# Nanobody design review: a Pseudomonas viridiflava Fic domain protein

The target was the KPN_03553-type Fic domain protein from Pseudomonas viridiflava.

Target sequence: MRGAIKAYEALAQYQAHSMDSLLDAHKKMTEEILPDAGHFRRGGVGIHKGDEVVHVAPQADRVQVLMTDLLHWLEHTEDHSLILSCVFHYEFEFIHPFSDGNGRMGRLWQTLILGQWREIFYSLPIENTIKNNQKNYLLPALKQAGYRYEPSRQP

Starting nanobody, numbered sequentially like the target: QVQLAETGGGLVQPGGARTLSCAASESSISDYAIGWYRQAPGKPRELVAEISRYSEANYGDSLKGRFTISRDNAANTVNLQMNNLAPEDTALYYCNAIRSFLRSFSDYWGQGTQVTVSS

Here is the predicted structure of the unmutated complex.
């Protein structure tokens, strides 16, 4: 997995709020397997849970502006890096900006955001823990950002 | 709910200029990214220009330098200045307001305004 190693080795050079950093990391991670490495997707994508499509991502022509807004939010929001990392990861998964590699890119960027707070996070294998506890991280992040979270509704 | 109305379309001579305006009602555009898109008959819709909630602008590949997008949140409008127009710029131009943040997704379109560049 040389692409992922290249991207992780470049983390010290990246800025979490930089579009150029995001695209370069995707390029390094996927350039040996994807013809559109380092570029946002041009087609639609579905997001799956097992065999079910649980989310249809925004149309491709909306990706650029949505990512621009997300990265600007990340740059200018004064909040704890843990909150920022969880909110960013949630929004990144929703937008699903690349044709492939979104999971690995999302985890890499969480590592980058958390590493800005504590350097040790660059070395910790935190991706599976965050993925497994998304509800516990995401719900507090929604409250911190000023959104009212409505309780789950049972039919 | 945001309602969008485009104005400023019409017939223009090659080399000419035109400003399109997108006026929003019912809600402020301050929380929205705004985009101008165009569609000529028989062609797919394409991005012309977009401006983020934070006034950062991006342009379609061949349009940078000729077109300028700006927003005025106090006037609740977004403008597209188009310069050096050519027949290939003939299209129906749409304004769009989009917001996606923390489970709040909204995507609103105007009816479009026709720009026709005579040959």
């Amino acid at each position: 997995m040389r692409g992922a190693i290249k991207a992780y080795e470049a983390l010290a050079q990246y800025q979490a709020h930089s579009m150029d950093s995001l695209l370069d990391a995707h390029k390094k991670m996927t350039e040996e397997i994807l013809p559109d490495a380092g570029h946002f997707r041009r087609g639609g994508v579905g997001i799956h849970k097992g065999d079910e499509v649980v989310h249809v991502a925004p149309q491709a022509d909306r990706v650029q502006v949505l990512m621009t807004d997300l990265l600007h939010w990340l740059e200018h929001t004064e909040d704890h890096s843990l909150i920022l990392s969880c909110v960013f990861h949630y929004e990144f998964e929703f937008i699903h900006p690349f044709s492939d590699g979104n999971g690995r890119m999302g985890r890499l960027w969480q590592t980058l955001i958390l590493g800005q707070w504590r350097e040790i996070f660059y070395s910790l294998p935190i991706e599976n823990t965050i993925k497994n506890n998304q509800k516990n991280y995401l719900l507090p992040a929604l409250k911190q950002a000023g959104y009212r979270y409505e309780p789950s509704r049972q039919p | 709910q945001v309602q969008l109305a485009e104005t400023g379309g019409g017939l223009v001579q090659p080399g000419g200029a035109r400003t399109l305006s997108c006026a929003a009602s019912e809600s402020s555009i301050s929380d929205y990214a705004i985009g101008w898109y165009r569609q000529a008959p028989g062609k797919p819709r394409e991005l012309v220009a977009e401006i983020s909630r934070y006034s950062e602008a991006n342009y379609g590949d061949s349009l940078k330098g000729r077109f300028t997008i700006s927003r005025d949140n106090a006037a609740n409008t977004v403008n597209l200045q188009m310069n050096n127009l050519a027949p290939e710029d003939t299209a129906l131009y749409y304004c769009n307001a989009i917001r996606s943040f923390l489970r709040s997704f909204s995507d609103y379109w105007g009816q479009g305004t026709q720009v026709t560049v005579s040959s």

All structures and binding changes here are a model's predictions for each variant, not measurements.

## CDR3 and CDR2 against the target's helices

Design 1 made N96S, F101Y and L102G in CDR3 of the starting nanobody, the initial template. N96 had hydrogen-bonded to target R62, F101 had rested against target W73, V87, E91 and Y147, and L102 had touched target V87 and Y147 while its backbone bonded to target E91. The design ranked lower and was set aside. S96 kept its bond, but Y101 and G102 only grazed the target, so lost hydrophobic packing was the likely cost.

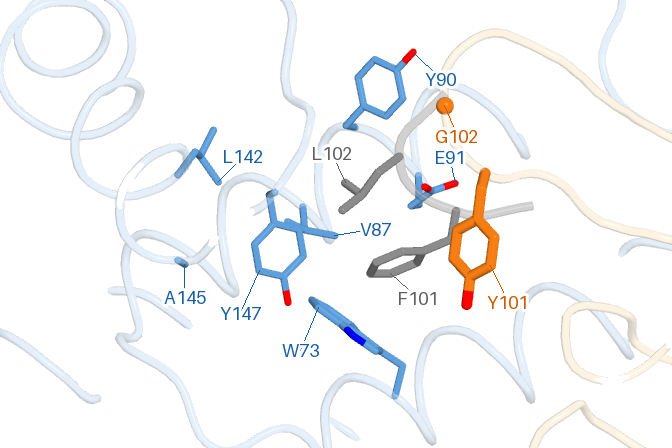
L102G and F101Y near target W73, V87, E91 and Y147, with old side chains gray, new ones orange and target residues blue. Each close-up shows one of several predicted models, with close polar atoms joined by dashes; the text goes by what most predictions agree on, which may be fewer bonds.

Design 2 paired Y54H in CDR2 with R103I in CDR3, replacing residues that lay against target H72 and Y90, respectively. The modelled interaction was essentially unchanged, and the template stayed. Both contacts survived and H54 added a hydrogen bond to target H72, perhaps offsetting some packing lost by binder F101 and L102.

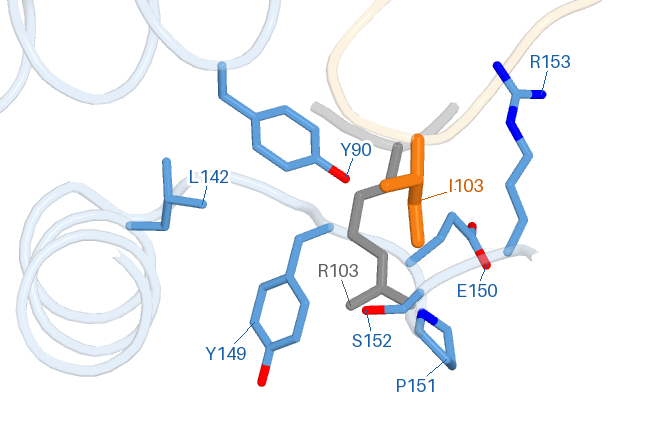
R103I near target Y90, L142 and Y149.

Design 3 combined R53I and Y54K in CDR2 with D107S in CDR3. R53 had contacted target D69, Y54 had touched target H72, and D107 had formed a salt bridge with target R62. This variant was predicted to bind more weakly. The CDR2 contacts persisted, but the bridge disappeared, the pose shifted, and framework R45 let go of target Q59 and D61. Removing the charge partner of target R62 was a plausible cause.

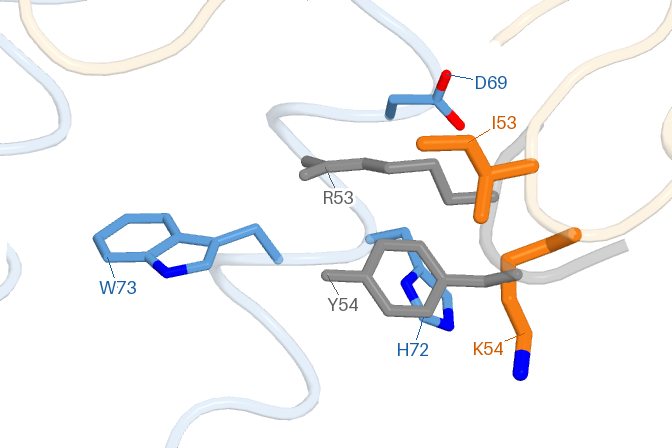
Y54K and R53I beside target D69, H72 and W73.

Design 4 introduced N96Y and F105E into CDR3, where N96 had bonded to target R62 and F105 had covered target P58 and F94. The modelled interface deteriorated sharply, leaving no reliable placement from which to read contacts. Tyrosine may have been too bulky, or glutamate poorly suited to a nonpolar patch.

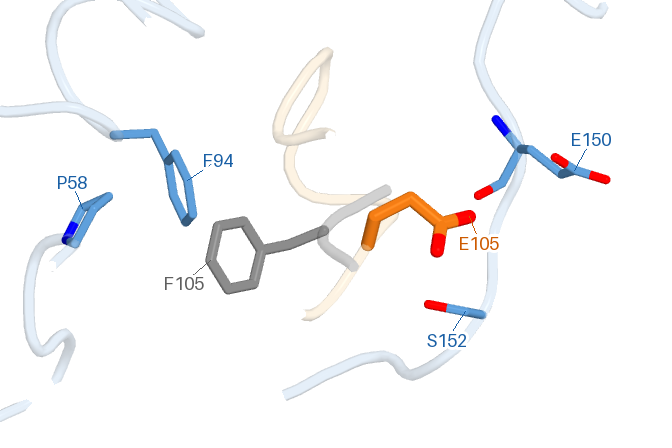
F105E with target P58, F94, E150 and S152.

Design 5 changed CDR2 through S52D and Y54R. S52 had skimmed target V65, T68 and D69, while Y54 had leaned on target H72. It ranked far below the template, and its binding geometry was uncertain. A new carboxylate near target D69 could have been repelled, although neither mutation was tested alone.

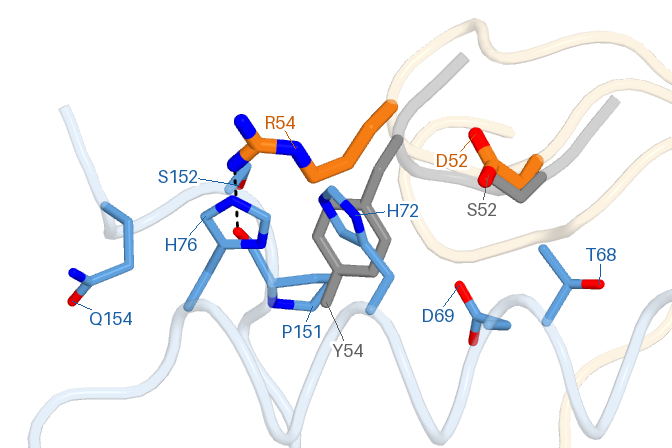
Y54R and S52D near target T68, D69, H72 and H76.

## CDR3 around target L66, E91 and F94

Design 6 carried S100Y and L102E. S100 had sat against target F94, and L102 against target V87 and Y147, with a backbone bond to target E91. A much weaker binder was expected, and the model settled on no dependable arrangement. Possible reasons were crowding at position 100 and an acid replacing leucine beside target E91.

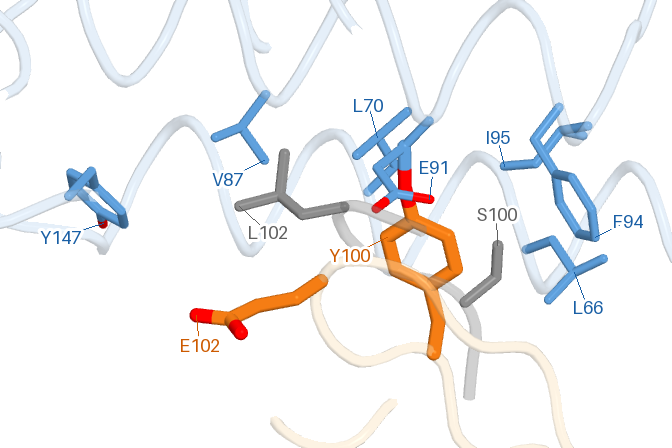
S100Y and L102E among target L66, V87, E91, F94 and Y147.

Design 7 made I98E and R103L, where I98 had packed against target R62 and L66, and R103 against target Y90. The modelled interaction became far weaker, with no trustworthy contacts. Since isoleucine had been tolerated at 103, suspicion fell more on placing a charge against target L66, though leucine could also have contributed.

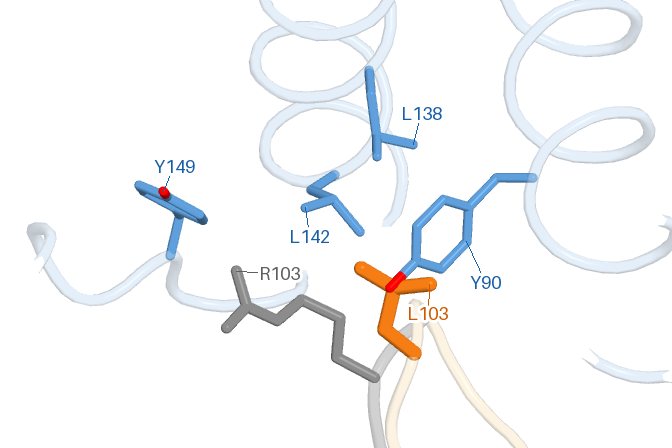
R103L, overlaid on the template's pose, near target Y90, L142 and Y149.

Design 8 joined N96Y to F101L, altering the hydrogen-bond partner of target R62 and the ring beside target W73, V87, E91 and Y147. Predicted binding weakened greatly, and the nanobody could not be placed with confidence. Both designs containing N96Y had now fallen steeply, suggesting limited room at 96 without isolating that effect.

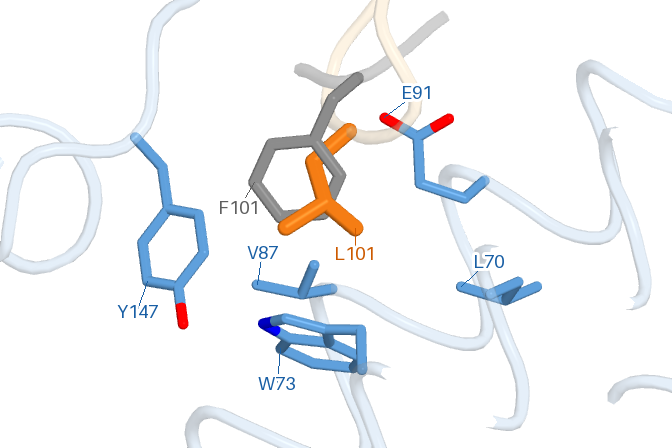
F101L beside target W73, V87, E91 and Y147.

Design 9 combined D31P in CDR1 with S100T in CDR3. D31 had made no consistent contact, and S100 had touched target F94. The design ranked higher and became the template. T100 kept that contact, reached target L66 and hydrogen-bonded to target E91, while P31 only brushed target S152. Threonine's methyl and hydroxyl probably suited this mixed surface, though proline may also have helped by stiffening CDR1. The pose shifted too: framework L47 met target D61, and framework R45 lost its bonds.

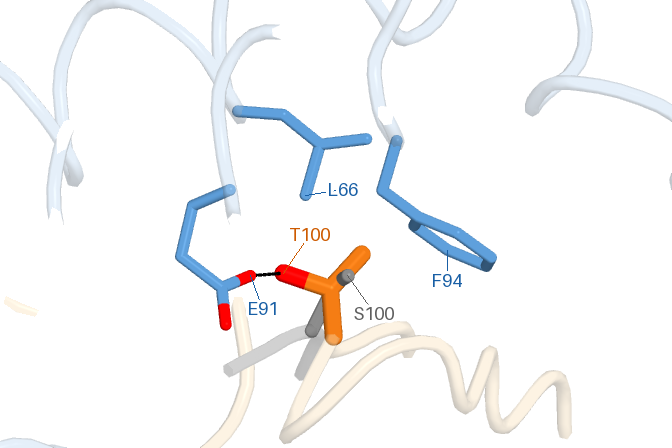
S100T with target L66, E91 and F94.

Design 10 applied Y54R and F101Y to this template, in which Y54 lay against target D69 and H72, and F101 only just reached target E91 and Y147. The modelled interface deteriorated badly. No credible pose emerged, so contacts could not explain the drop.

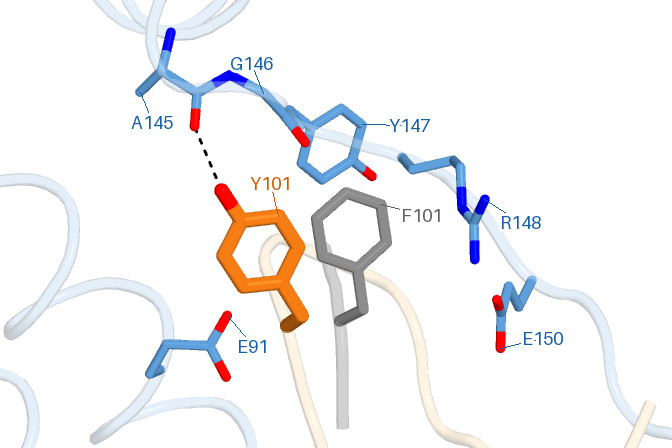
F101Y near target E91, G146, Y147 and R148.

Design 11 made P31E and T100N, replacing the proline near target S152 and the threonine engaging target L66, E91 and F94. It was expected to be a weaker binder. In a shifted pose, E31 found no steady partner, and N100 held target E91 and F94 but lost L66. This suggested that the hydrogen bond alone was insufficient, and that threonine's methyl, the proline or both mattered.

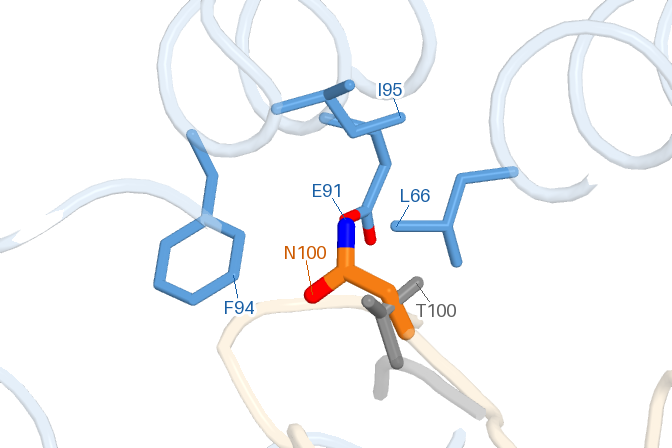
T100N beside target L66, E91, F94 and I95.

## CDR3 and the target's Y147 loop

Design 12 brought together F101Y, R103G and F105L. F101 had lightly touched target E91 and Y147, R103 had lain across target Y90 and F94, and F105 had covered target P58 and F94. Predicted to bind more tightly, it became the template. Y101 hydrogen-bonded to the backbone of target Y147 and packed against target Y147 and Y149. G103 made only glancing contact, L105 stayed on target F94, and binder L102 gained a backbone bond to target K143. Because F101Y had appeared in two lower-ranked designs, its value probably depended on context, with glycine perhaps letting the loop resettle.

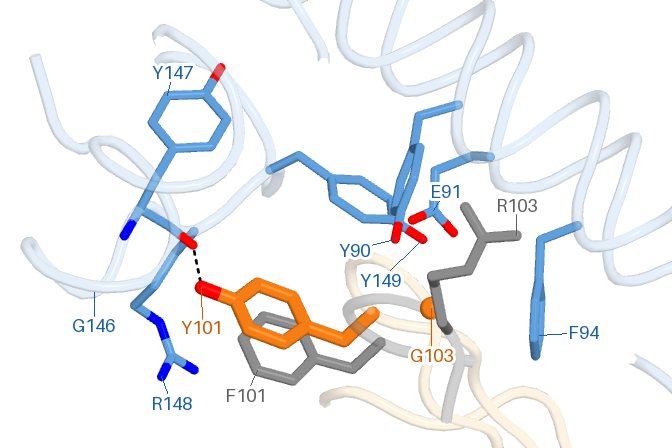
F101Y and R103G with target Y90, F94, Y147 and Y149.

Design 13 tested A33E in CDR1 alongside Y101Q. A33 had touched target V65, and Y101 had engaged target Y147 and Y149. The modelled interaction got weaker. E33 still met target V65 but brought its charge close to target D69, while Q101 scarcely reached the loop, and binder S52 and R53 lost hydrogen bonds to target D69. Repulsion and lost aromatic packing were both plausible causes.

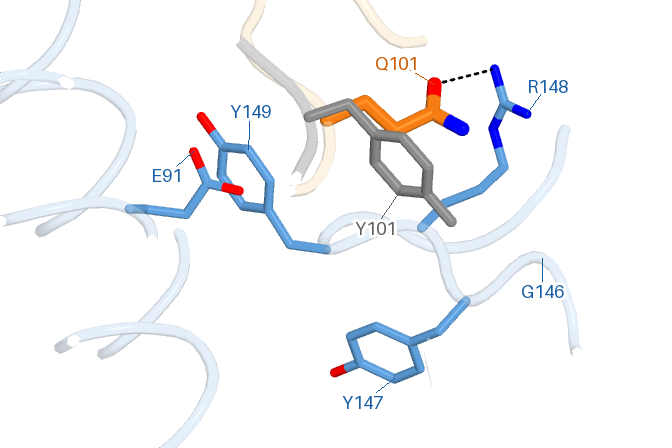
Y101Q near target E91, Y147, R148 and Y149.

## CDR2 and CDR3 along the target's R62 to H76 stretch

Design 14 carried R53Y, I98W and G103L. R53 had bonded to target D69 and the backbone of target Y149, I98 had rested on target R62 and L66, and G103 had grazed target Y90, E91 and F94. It ranked far lower, with no well-defined binding mode. All three mutations added rings or bulk, making crowding a reasonable guess.

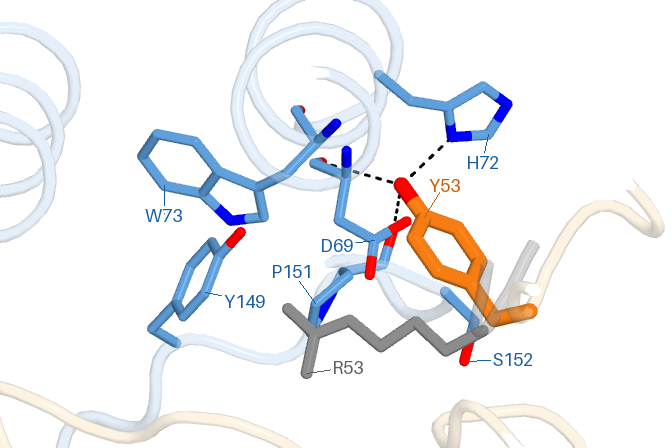
R53Y among target D69, H72, Y149 and P151.

Design 15 paired Y54R with I98V. Y54 had contacted target D69, H72 and P151, and I98 target R62 and L66. The modelled interface improved, and both mutations entered the template. R54 lay along target H72 and H76, V98 kept isoleucine's partners, binder E56 gained a hydrogen bond to target H72, and binder E50 met target Q64. Y54R had twice accompanied steep drops, so the smaller valine or the remodelled CDR3 may have allowed a fit that suited arginine.

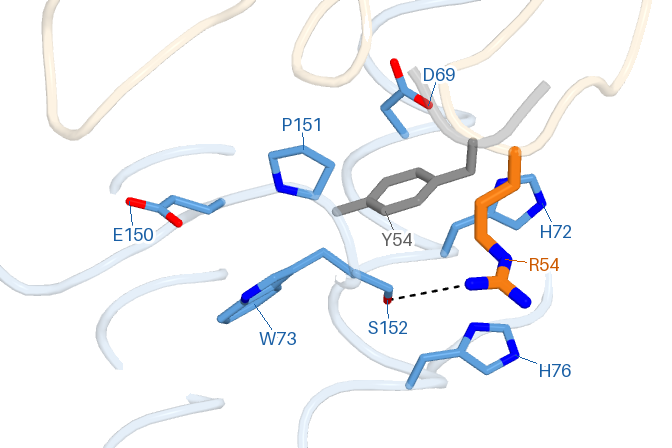
Y54R beside target D69, H72, H76 and P151.

Design 16 made E50Y and S52R in CDR2, plus V98D. E50 had packed against target Q64 and V65, S52 had skimmed the same helix, and V98 had touched target R62 and L66. It was predicted to bind far more weakly, and its placement was unreliable. Larger CDR2 side chains may have collided with the helix, and aspartate would be costly to bury against leucine.

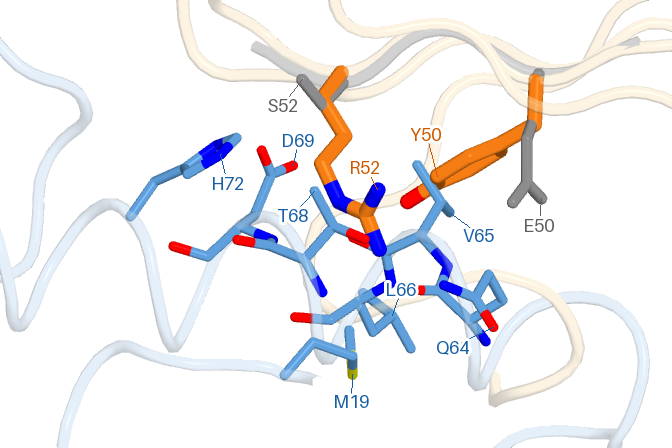
S52R and E50Y, overlaid on the template's pose, near target Q64, V65, T68 and D69.

## The whole interface

Design 15 was the best overall, ranking far above the start with a confidently predicted interface. It carried D31P, Y54R, I98V, S100T, F101Y, R103G and F105L.

Final sequence: QVQLAETGGGLVQPGGARTLSCAASESSISPYAIGWYRQAPGKPRELVAEISRRSEANYGDSLKGRFTISRDNAANTVNLQMNNLAPEDTALYYCNAVRTYLGSLSDYWGQGTQVTVSS

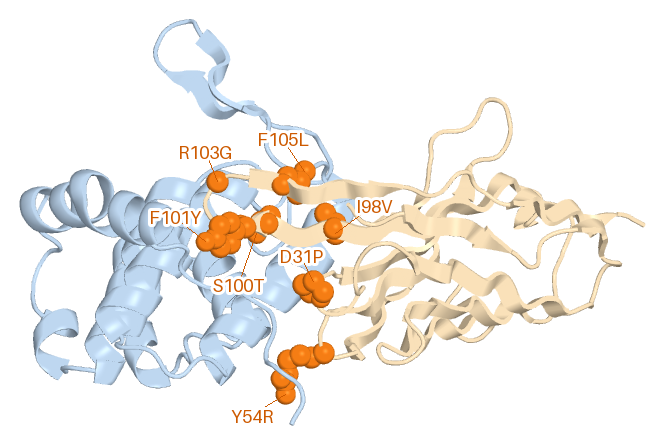
The final complex, with the target pale blue, the binder pale orange and side chains that differ from the start as orange spheres.

Mutations always came in groups, so preferences at single positions remain inferences. Along the target's D61 to H76 stretch, the predictions favored complementary polar partners: binder Y37 and R45 for target D61, N96 and D107 for target R62, R53 for target D69, and R54 and E56 for target H72. Compact nonpolar residues sat among them, with binder A33 on target V65 and V98 on target L66.

Further along CDR3, the predictions favored threonine at 100, serving both target E91 and the nonpolar L66 and F94, and tyrosine at 101 against target Y147 and Y149. Leucine at 102 lay on target Y90 and K143, followed by a flexible glycine at 103, and leucine at 105 covered target P58 and F94.

They disfavored designs with acids at binder positions 33, 52, 98, 102 or 105, large aromatics at 96, 98 or 100, or no acid at 107. Context mattered as well: Y54R and F101Y together ranked far lower on one template, yet the predictions favored both alongside V98, G103 and L105.